# Fitting an antibody to a DUF3764 family protein

An isoleucine, flanked by glycine and proline in a loop, marks this site on a DUF3764 family protein from an Ignavibacteriota bacterium. Nearby helices and strands complete the surface offered to an antibody Fv. Every statement about binding here, like every structure, came from computation rather than experiment.

Target: MITIVFSHGVKDFTEWKKVYDANAEHRAKAGVNVTGLYQSVDDPNMVTIIGNVPSVEDFNNFNSDPELISEMQKAGVTGIPEVKILNKVE

Starting Fv: VH: EVQLQQSGPELVKPGASVKISCKTSGYTFTSYIIYWVKQSLGKSLEWIGGNNARTGKTTYKQFFKGKATLTVDKSSSTAYMELRSLTSEDSAVYYCAREMIYLPILFDFWGQGTSVTVSS VL: DIVMTQSQKFMSTSVGDRVSVTCKSSQNIDYNLAWYQQKPGQSPKALIYSASLRPSGVPDHFTGSGSGTDFTLTISNVQSADLAEYFCQQTKSDPRTFGGGTKLEIK

The two are predicted to dock like this:
């Protein structure tokens, strides 16, 4: 089990959130467990998702899924994502 | 700010070797793969291979196996490409570029290029 | 190896026009397609990833579209600064491969 911190911009958080919510089953099937969804205090259109996945391979498979990429296009994702892949220590 | 700064131009004779450096700054070196790309005058971009800066693992396009050797130095955040047995067909501009190991979607930052000229 | 083909080597246009640069892959690459801009004398610059997504700082008059084997970069309201060569790249598998490039000239 590893922790992912995934950050990216969105054109409009409200519209992005609709797409995000609609994909909850897709995330669950991939073994992605979101533990928090955050907006930057300085920019509500900069989002950070913190979650757990079983392995780096599971993350790579989820993040390269054509259906997910299609949904990101519809949702108005901007910029290049930043990702941290972490082992939990405590 | 992210920078990939390559070593300067090389003028070399046929049969020689050259080692190009790609010094990186402004980001976590070990989170990226460093790729190398060849561009001959008036031609397209040709992928040479890549070096995972975390693991040291390399991949090469088949044509460049035996021609190119890719290495990384984690302590200096620098990637290297050595080209051996140079011929006039190796004359080109060579770029380094980076891509996130876990998000293989884009070469988002490129070095300025290193011109290699092989002349008799 | 996945072959990327840009059938137009040169395109000529005027400021304010709309142009489309096409790219075709030899096999299905889903959305794993990047576009790069290379201005004369410069290194390539990232323009589009995942067929249609823009990195930060890329103007919205650049739009990417397509999936599977057929991809398009559209430049709306062409600016003089858009004088460049445009390359597609598949990002699905190694070896990563590029299209032959399309040089956009502005009259």
């Amino acid at each position: 089990m590893i922790t992912i911190v995934f950050s990216h911009g969105v054109k409009d958080f409200t519209e992005w959130k609709k797409v995000y919510d609609a994909n909850a089953e897709h995330r669950a099937k991939a073994g992605v467990n979101v533990t928090g969804l955050y907006q930057s205090v300085d920019d509500p259109n900069m989002v950070t998702i913190i979650g757990n996945v079983p392995s780096v391979e599971d993350f790579n498979n989820f993040n390269s899924d054509p259906e997910l990429i299609s949904e990101m296009q519809k949702a108005g994702v901007t910029g290049i994502p930043e990702v941290k892949i972490l082992n939990k220590v405590e | 700010e992210v920078q990939l700064q390559q070593s300067g131009p090389e003028l070399v004779k046929p049969g020689a070797s050259v080692k190009i450096s790609c010094k990186t700054s402004g980001y976590t070196f070990t989170s990226y793969i460093i790729y190398w790309v060849k561009q001959s005058l008036g031609k397209s971009l040709e992928w040479i291979g890549g070096n995972n800066a975390r693991t040291g693992k390399t991949t090469y396009k088949q044509f460049f196996k035996g021609k190119a050797t890719l290495t990384v130095d984690k302590s200096s955040s620098t990637a290297y490409m050595e080209l051996r047995s140079l011929t006039s067909e190796d004359s080109a501009v060579y770029y380094c570029a980076r891509e996130m190991i876990y998000l293989p979607i884009l070469f988002d930052f490129w070095g300025q290029g290193t011109s290699v000229t092989v002349s008799s | 190896d996945i072959v990327m083909t840009q059938s137009q080597k040169f395109m000529s246009t005027s400021v304010g026009d709309r142009v489309s640069v096409t790219c075709k892959s030899s096999q299905n690459i889903d959305y794993n397609l990047a576009w790069y801009q290379q201005k004369p004398g410069q290194s390539p610059k990232a323009l589009i990833y995942s067929a249609s997504l823009r990195p930060s700082g890329v103007p919205d008059h650049f739009t990417g579209s397509g999936s599977g084997t057929d991809f398009t970069l559209t430049i709306s309201n062409v600016q003089s600064a858009d004088l460049a060569e445009y390359f597609c790249q598949q990002t699905k598998s190694d070896p990563r491969t590029f299209g032959g490039g399309t040089k956009l000239e502005i009259k």

Numbering is sequential along each chain. Binder residues carry VH or VL, and unprefixed residues belong to the target. Each round modified the incumbent, the best design so far. Replacements came in groups, so explanations are inferences.

## Round 1

VH Leu103Arg, VL Tyr31Arg and VL Leu53Phe were predicted to weaken binding. In CDR-H3, VH Leu103 had nestled against Phe6, Phe59, Pro81 and Val83. In an altered pose, the arginine left them and hydrogen-bonded to Asn63, perhaps because charge suited that greasy patch poorly. VL Arg31 lost its hold on the target, and VL Phe53 moved from Gln73 to Pro66 and Glu67.

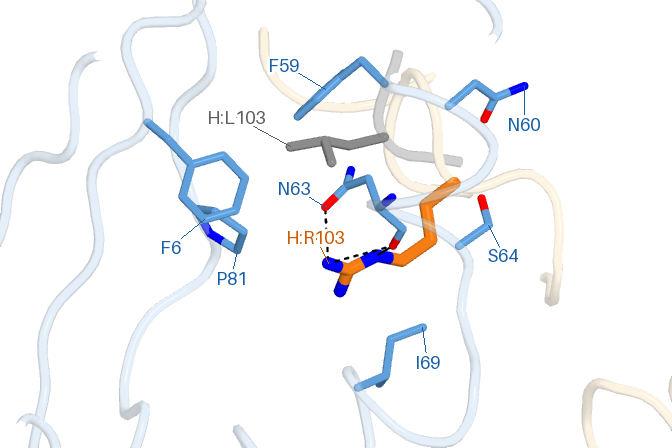
VH Leu103Arg near Phe6, Phe59 and Asn63, with the old side chain gray, the new one orange and target residues blue. Throughout, dashed lines are the polar contacts of just the one model drawn; a bond that most other predictions lack is treated as absent in the text.

## Round 2

VL Pro55Ala and VL Ser56Asn greatly improved predicted binding and were kept. In CDR-L2, alanine preserved proline's contact with Ile80. Where serine had only grazed the loop, asparagine lay against Ile80 and hydrogen-bonded to its backbone. Removing the rigid proline may have helped its neighbour settle.

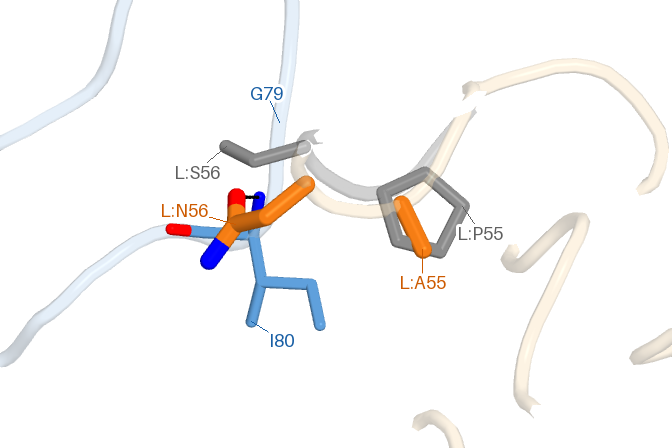
VL Pro55Ala and VL Ser56Asn beside Gly79 and Ile80.

## Round 3

VH Leu106Val, VL Ser52Ala and VL Arg54Ser came out ahead in the prediction and were carried forward. Valine still touched Ile80, alanine stayed against Gln73 without serine's hydrogen bond, and VL Ser54 kept the backbone bond to Gly79. The arginine had been near Lys11 in the starting model, so reduced repulsion is possible, but the immediate contacts offered no clear explanation.

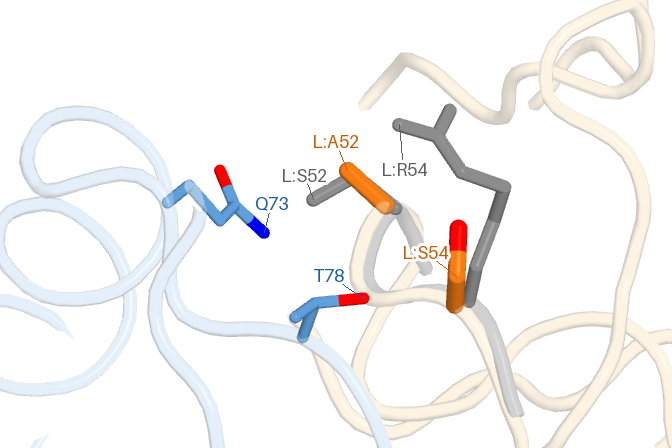
VL Arg54Ser and VL Ser52Ala with Gln73 and Thr78.

## Round 4

The predicted effect of VH Ile105Asn with VL Tyr31Glu was strongly negative. The CDR-L1 tyrosine had covered helix residues Pro66, Ile69 and Ser70, whereas glutamate reached only Pro66. VH position 105 made little contact either way, making lost helix coverage the likelier cause.

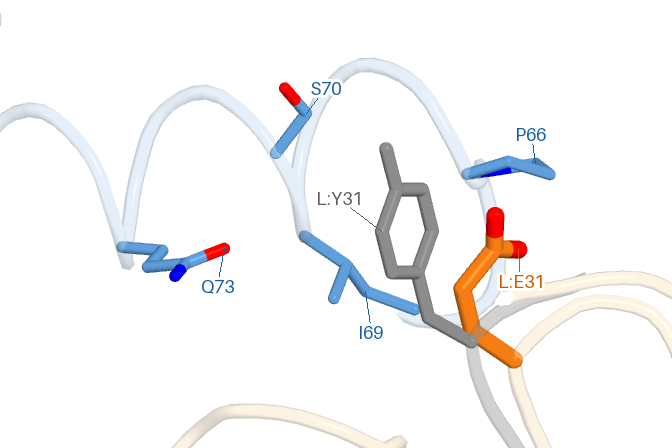
VL Tyr31Glu facing Pro66, Ile69 and Ser70.

## Round 5

VH Tyr102Leu, VH Val106Trp and VL Asn56Phe were predicted to destabilize the complex severely. The tyrosine had rested on Val56 and Ile85, and the other two residues had met Ile80. The variant could not be placed reliably, so crowding of Ile80 by the new rings remains a guess.

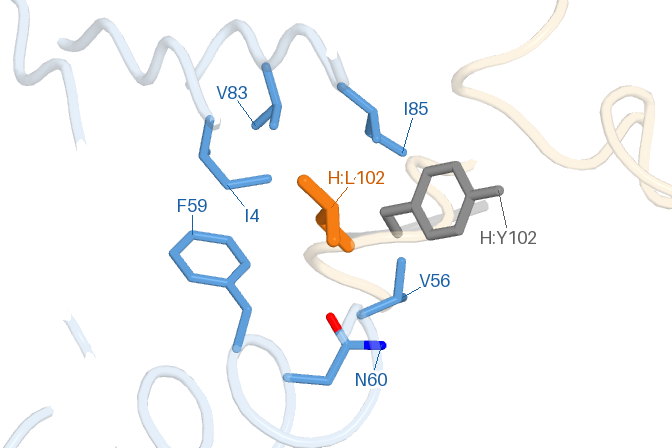
VH Tyr102Leu with Val56, Phe59 and Ile85.

## Round 6

Predicted binding was reduced by VH Ala53Pro, VL Ala52Phe and VL Asn56Ser. Phenylalanine extended from Gln73 to Ile69 and Ser70, serine retained the bond to Ile80's backbone, and VH position 53 stayed off the interface. These contacts did not explain the decline.

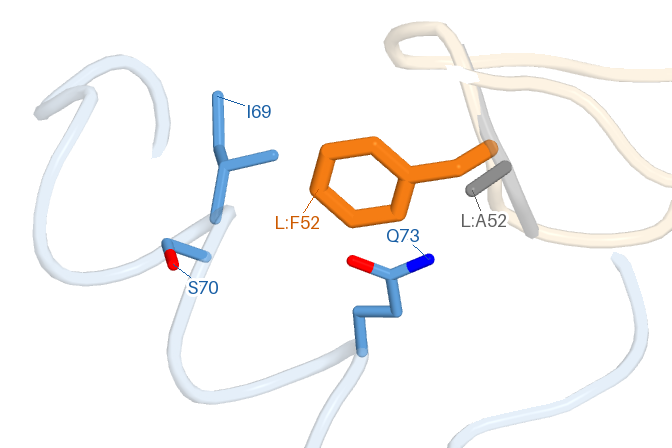
VL Ala52Phe beside Ile69, Ser70 and Gln73.

## Round 7

VH Tyr102Ile, VL Tyr31Lys and VL Ser54Thr left predicted binding essentially unchanged, and the incumbent stayed. Isoleucine traded Val56 for Val83 while keeping Ile85, and threonine preserved the Gly79 bond. Lysine still touched Pro66 and Ile69, its long hydrocarbon stem plausibly standing in for the ring.

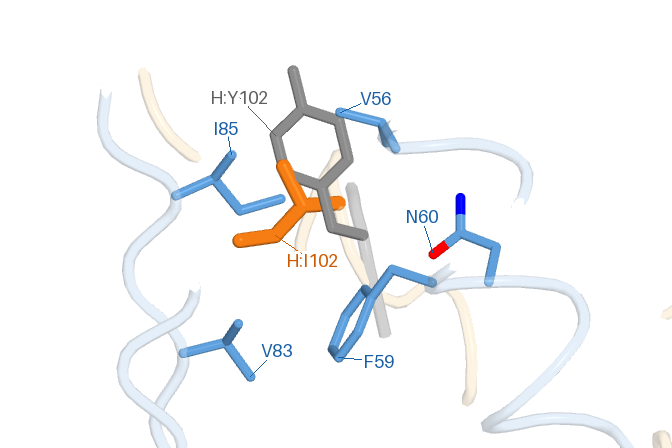
VH Tyr102Ile among Val56, Val83 and Ile85.

## Round 8

VL Asp30Asn, VL Tyr31Phe and VL Ala55Pro came out behind in the prediction. Asparagine kept Pro66, while phenylalanine exchanged it for Gln73. Proline still touched Ile80, but VL Asn56 lost its hydrogen bond there and VH Val106 lost contact. As in round 2, proline may have constrained its neighbour.

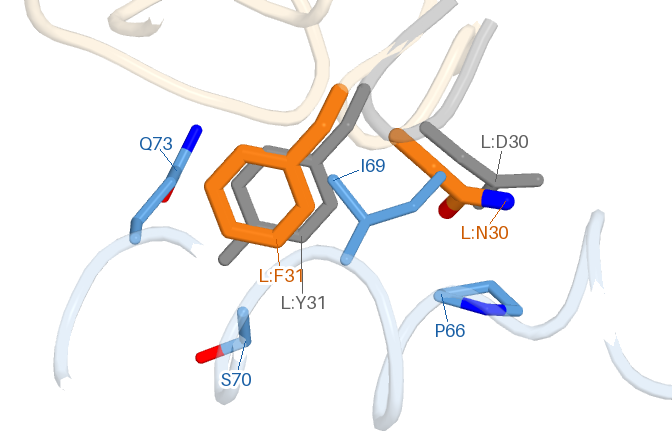
VL Tyr31Phe and VL Asp30Asn near Pro66, Ile69 and Gln73.

## Round 9

VH Leu103Tyr, VL Tyr31Ile and VL Asn32Ala were predicted to strengthen binding, giving a new incumbent. Tyrosine kept leucine's contacts and added Phe59, which leucine no longer reached, suggesting a fuller fit to the aromatic patch. Isoleucine held Pro66 and Ile69 and swapped Ser70 for Ser64, while VL position 32 had no lasting contact either way.

Nearby, VH Met100 met Val83, VH Ile105 met Pro81, and the VH Tyr102 backbone hydrogen-bonded to Asn60.

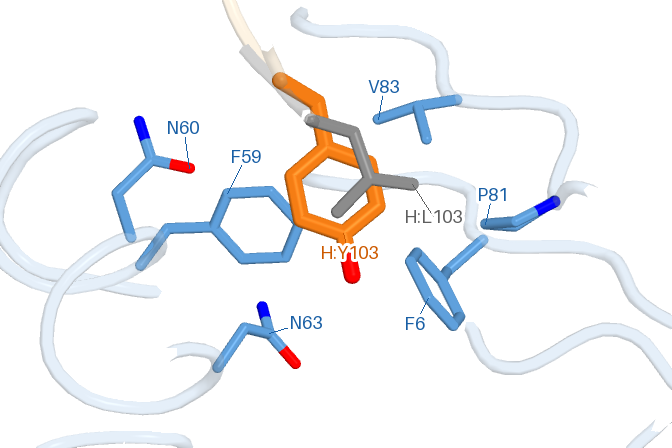
VH Leu103Tyr with Phe6, Phe59, Pro81 and Val83.

## Round 10

With VH Tyr103Trp, VL Ile31Leu and VL Ala52Phe, the predicted effect was negative. Tryptophan lost Phe59, leucine lost Ser64, and phenylalanine lay on the helix without alanine's backbone bond to Gln73. The Asn60 bond and a salt bridge between VL Asp60 and Lys11 also disappeared, as though extra bulk had unsettled the fit.

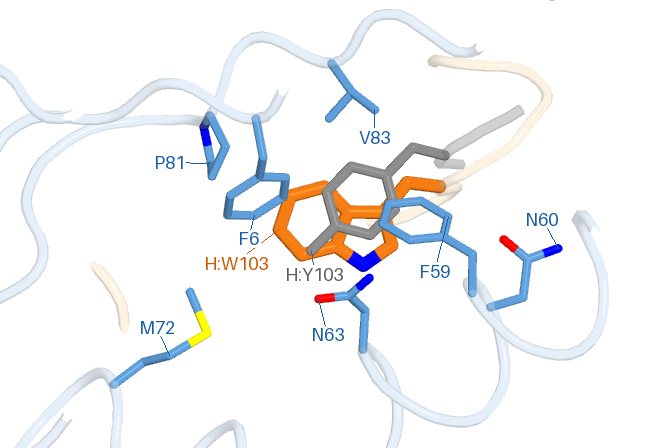
VH Tyr103Trp near Phe6, Phe59 and Met72.

## Round 11

Predicted binding was about the same after VH Tyr102Trp and VL Ser54Ala, so neither was kept. Tryptophan reproduced tyrosine's contacts with Val56, Ile85 and Asn60. Alanine maintained the Gly79 bond, which used only backbone atoms and so probably asked little of the side chain.

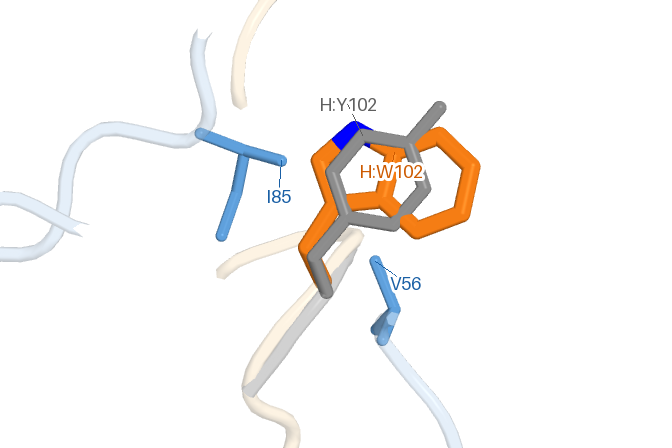
VH Tyr102Trp beside Val56 and Ile85.

## Round 12

VL Asp30Ser, VL Tyr49Ser and VL Ser54Val sharply reduced predicted binding. The framework residue VL Tyr49 had lain across Gly79, Ile80 and Pro81, hydrogen-bonding to the Gly79 backbone. The pose shifted, and all three positions ended without lasting contact. Serine was probably too short to do the tyrosine's job.

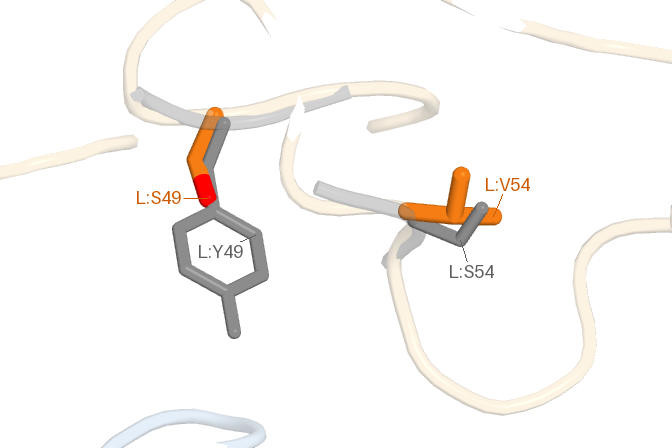
VL Tyr49Ser and VL Ser54Val, with the old binder superimposed on the new pose.

## Round 13

VH Asp108Tyr, VL Tyr49Asp and VL Asn56Lys came out far behind in the prediction. All three original residues had touched Ile80, and both VL residues had hydrogen-bonded to that loop's backbone. No trustworthy arrangement emerged, though exchanging a ring for a short acid beside this nonpolar loop was plausibly costly.

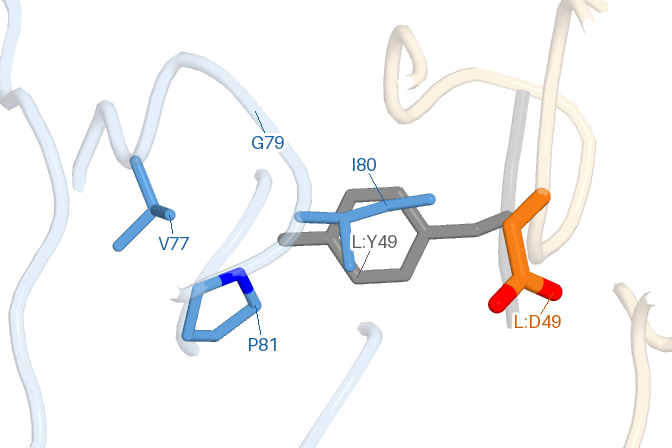
VL Tyr49Asp with Gly79, Ile80 and Pro81.

## Round 14

VL Ile31Tyr, VL Ala52Phe and VL Asn56Ser were predicted to weaken binding greatly. Tyrosine lost Ser64, phenylalanine gave up the Gln73 bond, and serine bonded to Ile80 without resting against it. CDR-H3 also lost contacts with Phe59 and Asn60, suggesting that larger rings on the helix disturbed the wider interface.

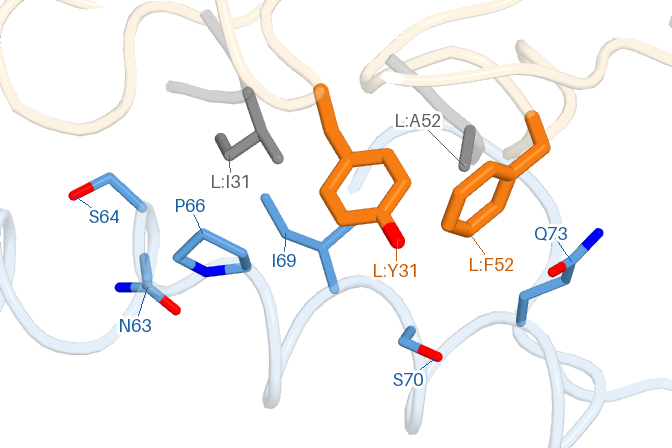
VL Ile31Tyr and VL Ala52Phe along Ser64, Pro66, Ile69 and Gln73.

## Round 15

Together, VH Tyr103Trp, VH Pro104Gln and VL Ala52Gln were predicted to destabilize the complex. Tryptophan kept tyrosine's partners this time, but the backbone bonds from VL positions 52 and 64 to Gln73 vanished. The proline had only brushed Asn60, yet it may have shaped CDR-H3, since VH Ile105 left Pro81.

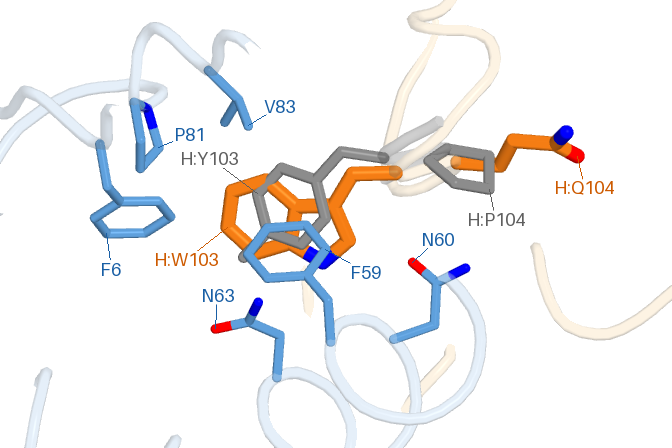
VH Tyr103Trp and VH Pro104Gln near Phe59, Asn60 and Pro81.

## Round 16

VL Ser50Asn and VL Leu53Ile had a large negative predicted effect. Asparagine kept serine's contact with Ile69. Leucine had spanned Ile69, Met72 and Gln73, whereas isoleucine, which branches nearer the backbone, met Gln73 and Val77. Hydrogen bonds from VH Tyr102 to Asn60 and VL Ala52 to Gln73 also went, suggesting that shape mattered beyond hydrophobicity.

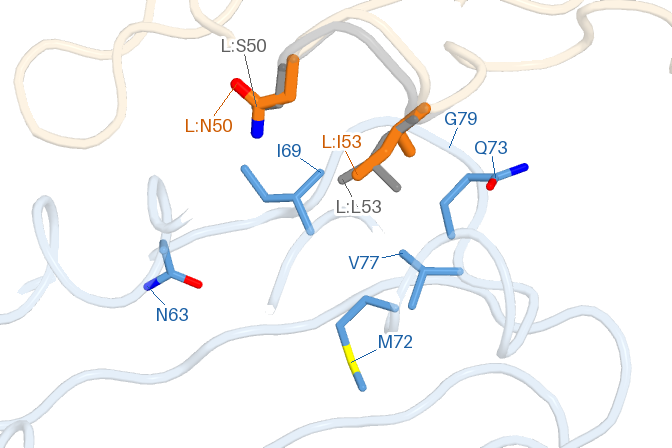
VL Leu53Ile and VL Ser50Asn with Ile69, Met72, Gln73 and Val77.

## What the predictions favor

The round 9 design was the overall best, with predicted binding far better than the start. It carried VH Leu103Tyr and VH Leu106Val, plus the VL replacements Tyr31Ile, Asn32Ala, Ser52Ala, Arg54Ser, Pro55Ala and Ser56Asn.

Final Fv: VH: EVQLQQSGPELVKPGASVKISCKTSGYTFTSYIIYWVKQSLGKSLEWIGGNNARTGKTTYKQFFKGKATLTVDKSSSTAYMELRSLTSEDSAVYYCAREMIYYPIVFDFWGQGTSVTVSS VL: DIVMTQSQKFMSTSVGDRVSVTCKSSQNIDIALAWYQQKPGQSPKALIYSAALSANGVPDHFTGSGSGTDFTLTISNVQSADLAEYFCQQTKSDPRTFGGGTKLEIK

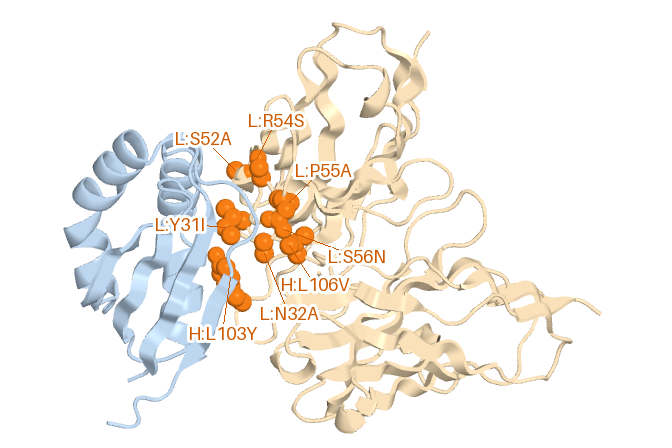
The final complex, with the target pale blue, the binder pale orange and side chains that differ from the start as orange spheres.

Around the Ile80 loop, the predictions favor nonpolar contact combined with hydrogen bonds to the target's backbone, supplied by VL Tyr49 and VL Asn56, with alanine rather than proline at VL 55. VL 54 works through its backbone and appears to accept serine, threonine or alanine.

The Phe6 and Phe59 patch appears best served by tyrosine at VH 103, while VH 102 tolerates several large hydrophobic side chains. Along the Ile69 helix, the favored combination is isoleucine at VL 31, leucine at VL 53, and small residues at VL 50 and VL 52.

Although no replacement was tested alone, the predictions argue against removing the VL Tyr49 ring, enlarging VL 52, placing glutamate or arginine at VL 31, or putting arginine or tryptophan at VH 103.